Interviewer: The target is a helix-turn-helix conjugative transposon-like domain-containing protein.

Target sequence: MKQLFKKPSYYLISSAMDGNEKAIEKLLAFYDPYISKCCLRSLYDEYGNVYIVVDMELKGRIREALIKMILGFDIEDMNLEPEE

Starting minibinder: MSEKEEKERVAKLAEEFKKEFEKSKAEILKEAKEEGRTDKSSIISDILLDFLDRYLKFTKRKKLPRKIRKFLLSVFFFFLEELLEELEEFEEQ

Designer: All structures and binding changes here are computed predictions, unconfirmed by measurement.

Interviewer: What do L49A and K60N do in the binder's helix 2?

Designer: L49 rests against target L58 and I62, and K60 against target F73. Predicted binding is reduced. The variant cannot be placed reliably on the target, so contacts offer no explanation.

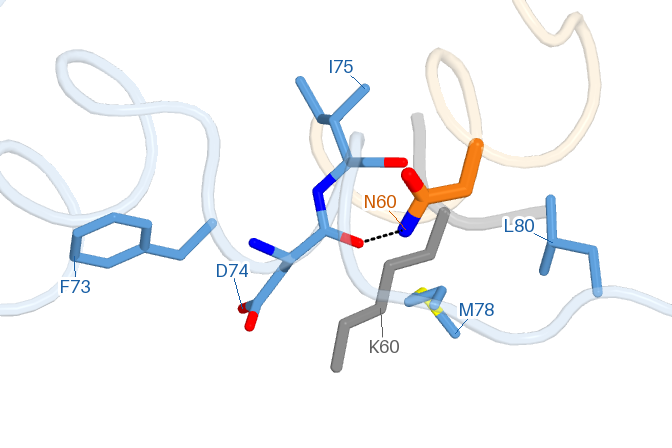
K60N near target F73, D74 and I75, with the old side chain gray, the new one orange and target residues blue. Dashes in these pictures mark polar contacts in a single prediction; the description keeps to bonds found in a majority of the models.

Interviewer: And S41F with L52V, in the same helix?

Designer: S41 hydrogen-bonds to the target's L40 backbone, while L52 meets target I62, A65, L66 and M69. Predicted binding is essentially unchanged. F41 covers target C39, L40, R41 and L58, while V52 keeps only target A65 and M69, so gain and loss may cancel.

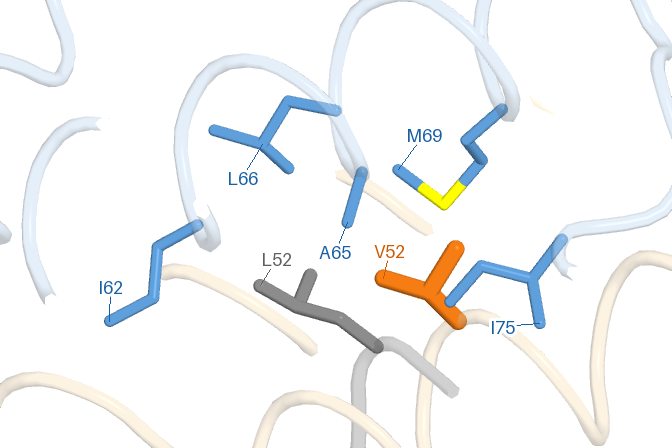
L52V beside target I62, A65, L66 and M69.

Interviewer: What about K60M together with E88Y, which is in helix 3?

Designer: K60 touches target F73, and E88 forms a salt bridge with target K37. The predicted effect is neutral. M60 makes little contact, and Y88 leans on target L4 and K37, perhaps offsetting the lost charge pair.

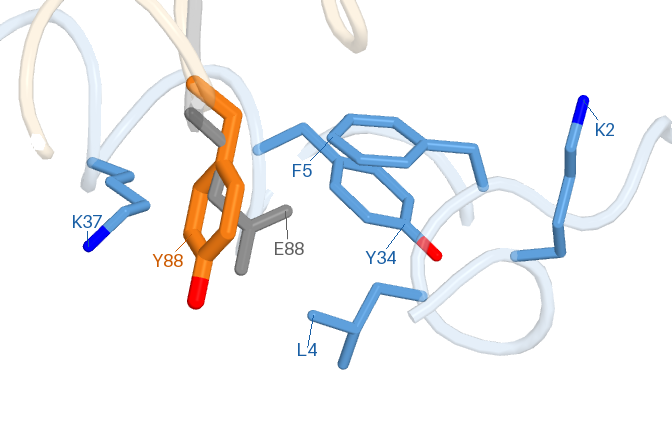
E88Y near target L4, Y34 and K37.

Interviewer: Next come E81D, in helix 3, and E91M.

Designer: E81 lies against target L4, K7 and Y31, hydrogen-bonding to that tyrosine; E91 grazes target K37. The modelled interaction gets much stronger, and this becomes the incumbent. The shorter D81 keeps just the hydrogen bond, M91 stays peripheral, and helix 2 contacts shift. These changes do not explain so large a gain, and neither mutation can be credited alone.

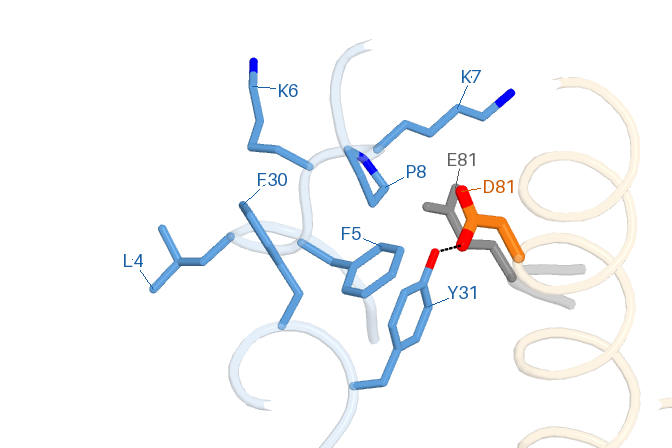
E81D among target L4, K7 and Y31.

Interviewer: From there, how do D81W and E85D fare?

Designer: D81 bonds to target Y31, while E85, a turn along, has no stable partner. The predicted effect is negative. W81 lies against target K6, F30 and Y34, and D85 stays free. Trading a compact hydrogen-bonding group for bulk may be the cost.

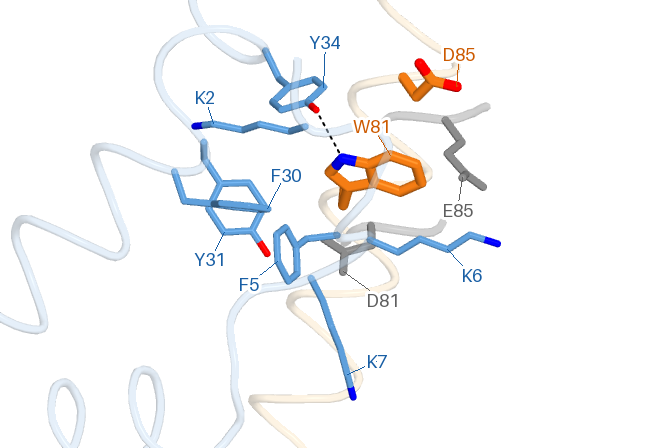
D81W and E85D near target K6, F30, Y31 and Y34.

Interviewer: What happens with S41E and F77L?

Designer: S41 bonds to the backbone of target C38 and L40. F77, in helix 3, sits among target I13, L27, Y31, L66, M69 and I70. Predicted binding is sharply reduced. E41 switches to target R41 and S42, and L77 reaches only target I13 and Y31. Leucine probably underfills this hydrophobic pocket, though the lost backbone bonds may also matter.

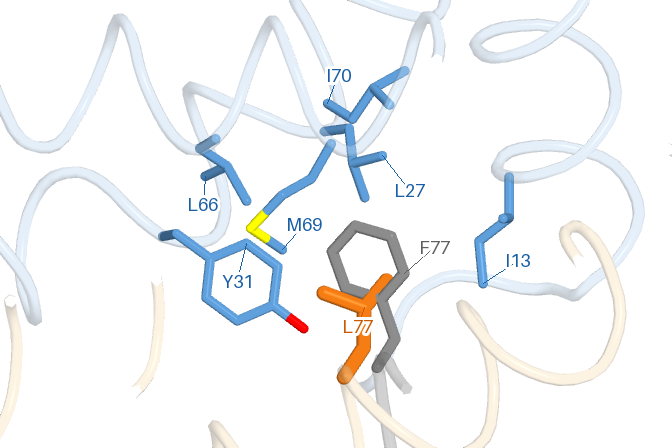
F77L amid target I13, L27, Y31, L66, M69 and I70.

Interviewer: And S41N with R69A?

Designer: S41 makes those backbone bonds; R69, in helix 3, contacts target M17 and F73 and pairs with target D74. The combination is predicted to be harmless. N41 bonds to the backbone of target K37 and L40, apparently covering serine's role. A69 makes little contact, suggesting the arginine is dispensable.

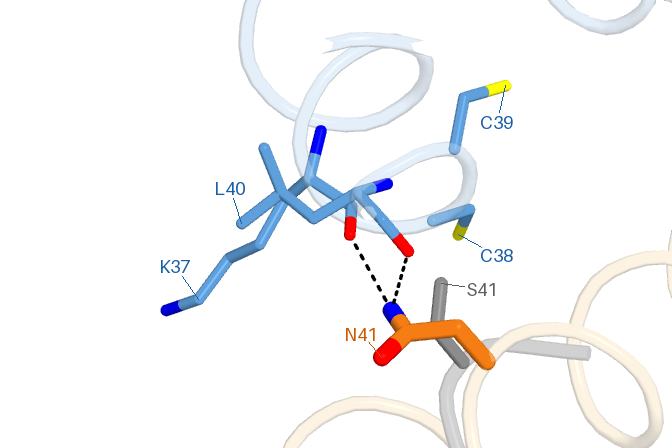
S41N beside target K37, C38, C39 and L40.

Interviewer: How about S45L in helix 2 and F76V in helix 3?

Designer: S45 touches target L58, and F76 target M69. The modelled interaction gets weaker. L45 adds target I62, but V76 disengages, and binder S41 and L48 lose target C38. The larger leucine may displace its neighbours, though its effect is not isolated.

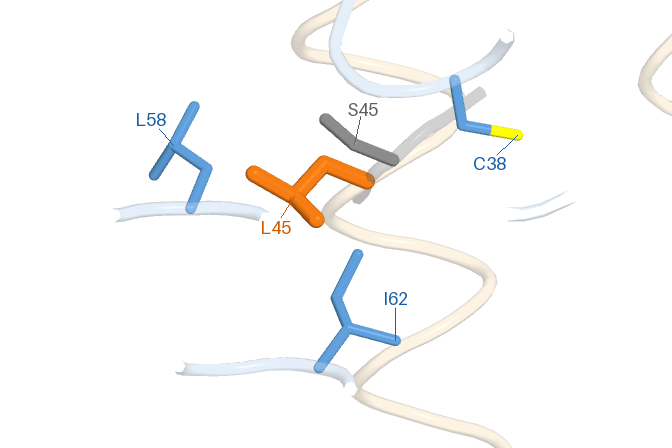
S45L near target C38, L58 and I62.

Interviewer: The next round pairs R69K with K70M.

Designer: R69 holds target M17, F73 and D74. K70 lies along target Y10 and M17, with polar bonds to target S14 and D18. Predicted binding holds steady. K69 largely lets go, while M70 contacts target Y10, I13, S14 and M17, so nonpolar packing may substitute for polar bonds.

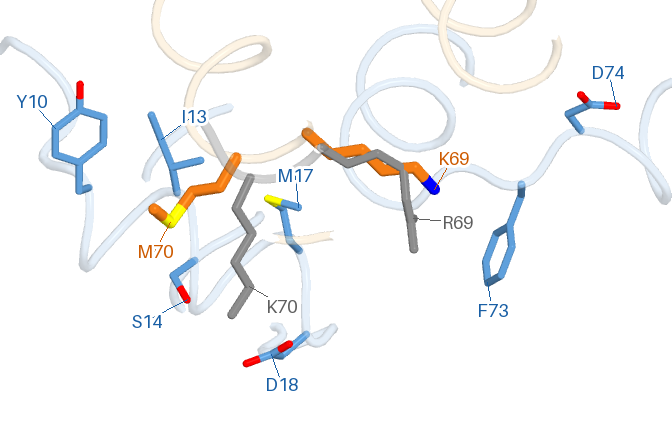
K70M and R69K near target Y10, S14, M17, D18 and D74.

Interviewer: What of L49A in helix 2 with R66K in helix 3?

Designer: L49 now sits against target R61 and I62, and R66 bridges to target D18 and D74. The pair is expected to reduce affinity greatly. A49 loses contact, and K66 retains only target D18. Both rounds containing L49A fare worse, which suggests leucine's reach matters, although neither isolates it.

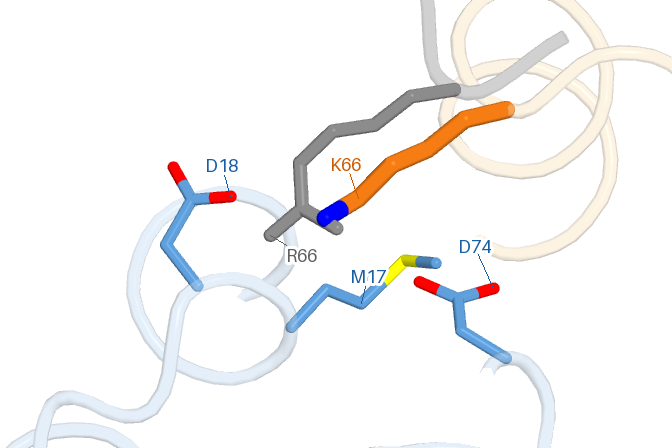
R66K beside target M17, D18 and D74.

Interviewer: And K60Q with F71M?

Designer: K60 only brushes target I75 and E76; F71, in helix 3, meets target Y10. The predicted effect is neutral. Neither replacement finds a stable partner, but binder S74 picks up target Y10, possibly compensating.

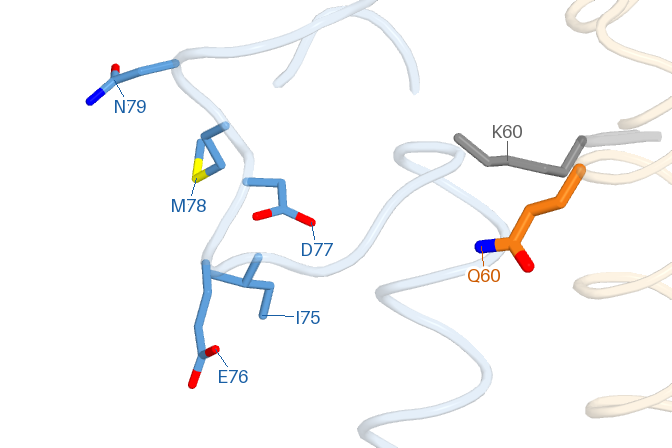
K60Q near target I75, E76 and D77.

Interviewer: What do L73Y and E85S do in helix 3?

Designer: L73 nestles among target I13, M17, M69 and F73, while E85 is unengaged. Together the mutations are predicted to be harmful. Y73 keeps only target M17, and S85 remains free. A large ring with a polar tip probably fits this nonpolar patch poorly.

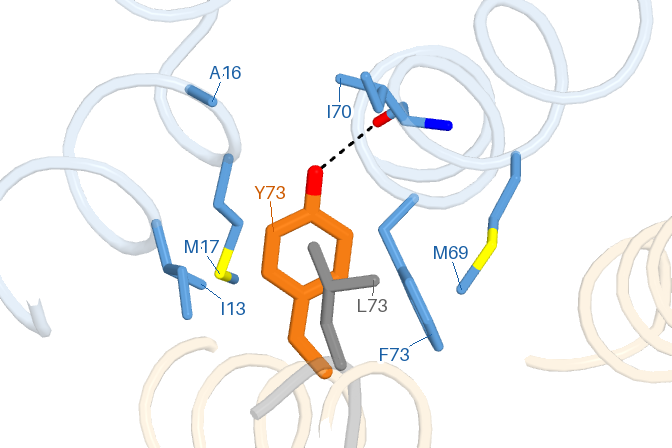
L73Y among target I13, M17, M69 and F73.

Interviewer: How do R69Q and F79I compare?

Designer: R69 engages target M17, F73 and D74; F79, further along helix 3, has no lasting contact. Predicted binding stays about level. Q69 merely skims target M17 and I79 stays unengaged, again suggesting that arginine's salt bridge adds little.

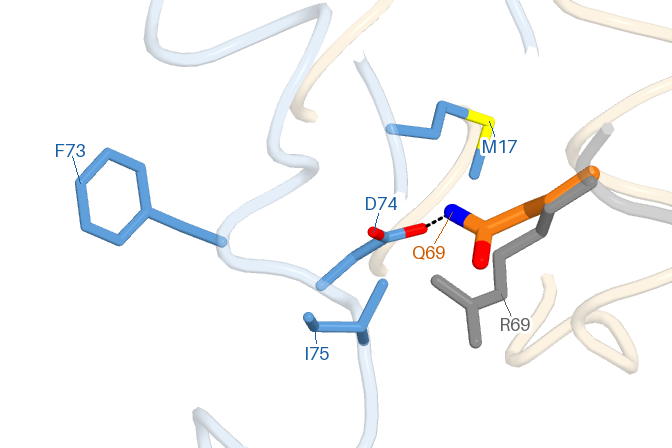
R69Q near target M17, F73 and D74.

Interviewer: And I44L, in helix 2, with E88F?

Designer: I44 touches target C38, and E88 pairs with target K37. Expected affinity is about the same. L44 loosens, while F88 spreads over target Y34, K37 and C38, perhaps repaying the lost contacts.

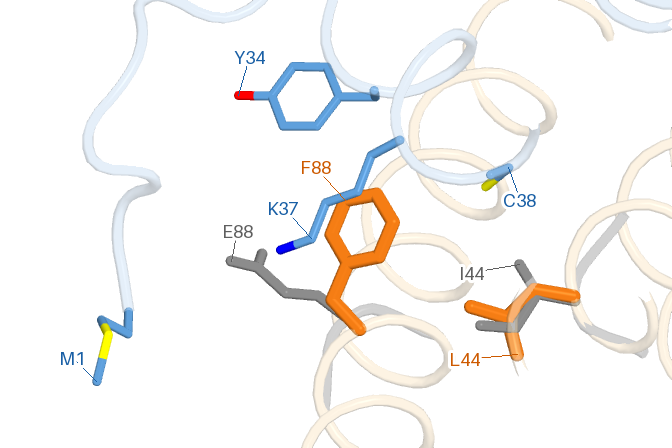
E88F and I44L beside target Y34, K37 and C38.

Interviewer: How does L73W fare with F76N?

Designer: L73 contacts target I13, M17, M69 and F73, and F76 touches target M69. The modelled interaction gets weaker. W73 loses target F73, N76 disengages, and binder F77 loses target L66 and I70. Tryptophan may crowd the neighbouring pocket.

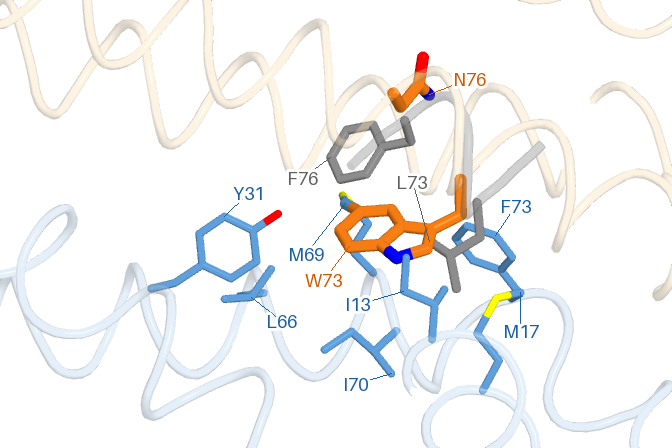
L73W and F76N near target I13, M17, M69 and I70.

Interviewer: What about F78D and L84F, both in helix 3?

Designer: F78 rests on target K7, and L84 on target Y31 and Y34. Predicted binding is improved, making this the incumbent. D78 forms a salt bridge with target K7, while F84 keeps both tyrosines and adds target I35 and C38. Charge pairing, fuller packing or both could be responsible.

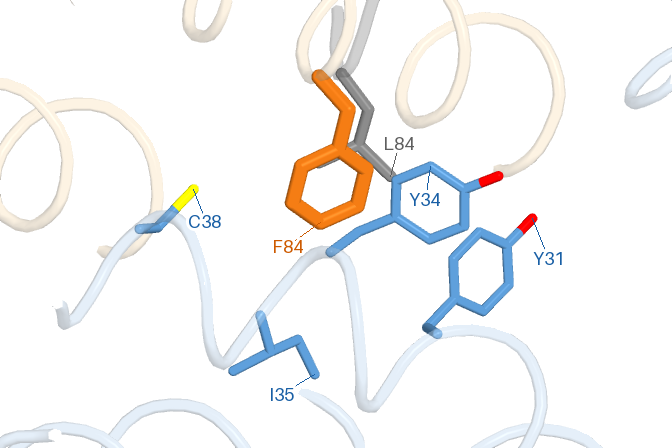
L84F beside target Y31, Y34, I35 and C38.

Interviewer: On that incumbent, what do F71M and F76A do?

Designer: F71 meets target Y10, and F76 target M69. The pair is expected to enhance affinity and is kept. Both new residues make only faint contact, but binder F51, L73 and S74 gain target M69, I70 and Y10, respectively. Neighbours may settle better, though neither mutation is isolated. The earlier setbacks involving position 76 may therefore stem from the accompanying mutations.

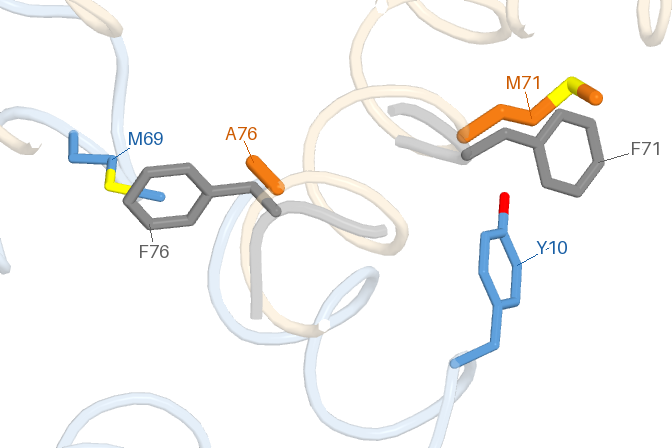
F71M and F76A near target Y10 and M69.

Interviewer: Which design is best overall?

Designer: The one carrying F71M, F76A, F78D, E81D, L84F and E91M. Its predicted binding is greatly improved over the start, and its interface is modelled with confidence.

Final sequence: MSEKEEKERVAKLAEEFKKEFEKSKAEILKEAKEEGRTDKSSIISDILLDFLDRYLKFTKRKKLPRKIRKMLLSVAFDFLDELFEELEEFMEQ

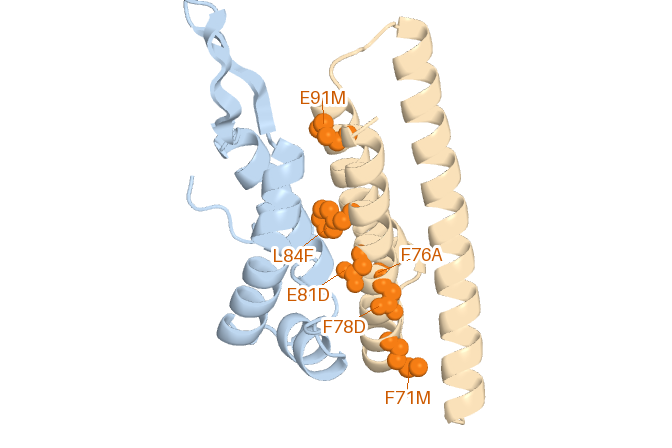
The final complex, with the target pale blue, the binder pale orange and side chains differing from the start as orange spheres.

Interviewer: What does this target want from a binder?

Designer: The predictions favor a hydrophobic face across helices 2 and 3, though paired mutations leave individual roles inferred. F77 fills the pocket around target L27, Y31 and L66, L73 lies against target I13 and M17, L49 reaches target I62, and F84 covers target Y34 and I35. Around them, D81 hydrogen-bonds to target Y31 and D78 pairs with target K7.

Binder positions 60, 69, 70 and 88 appear tolerant, and 71 and 76 need no aromatic ring. The predictions argue against shrinking 49 or 77, placing large aromatics at 73 or 81, and possibly enlarging 45.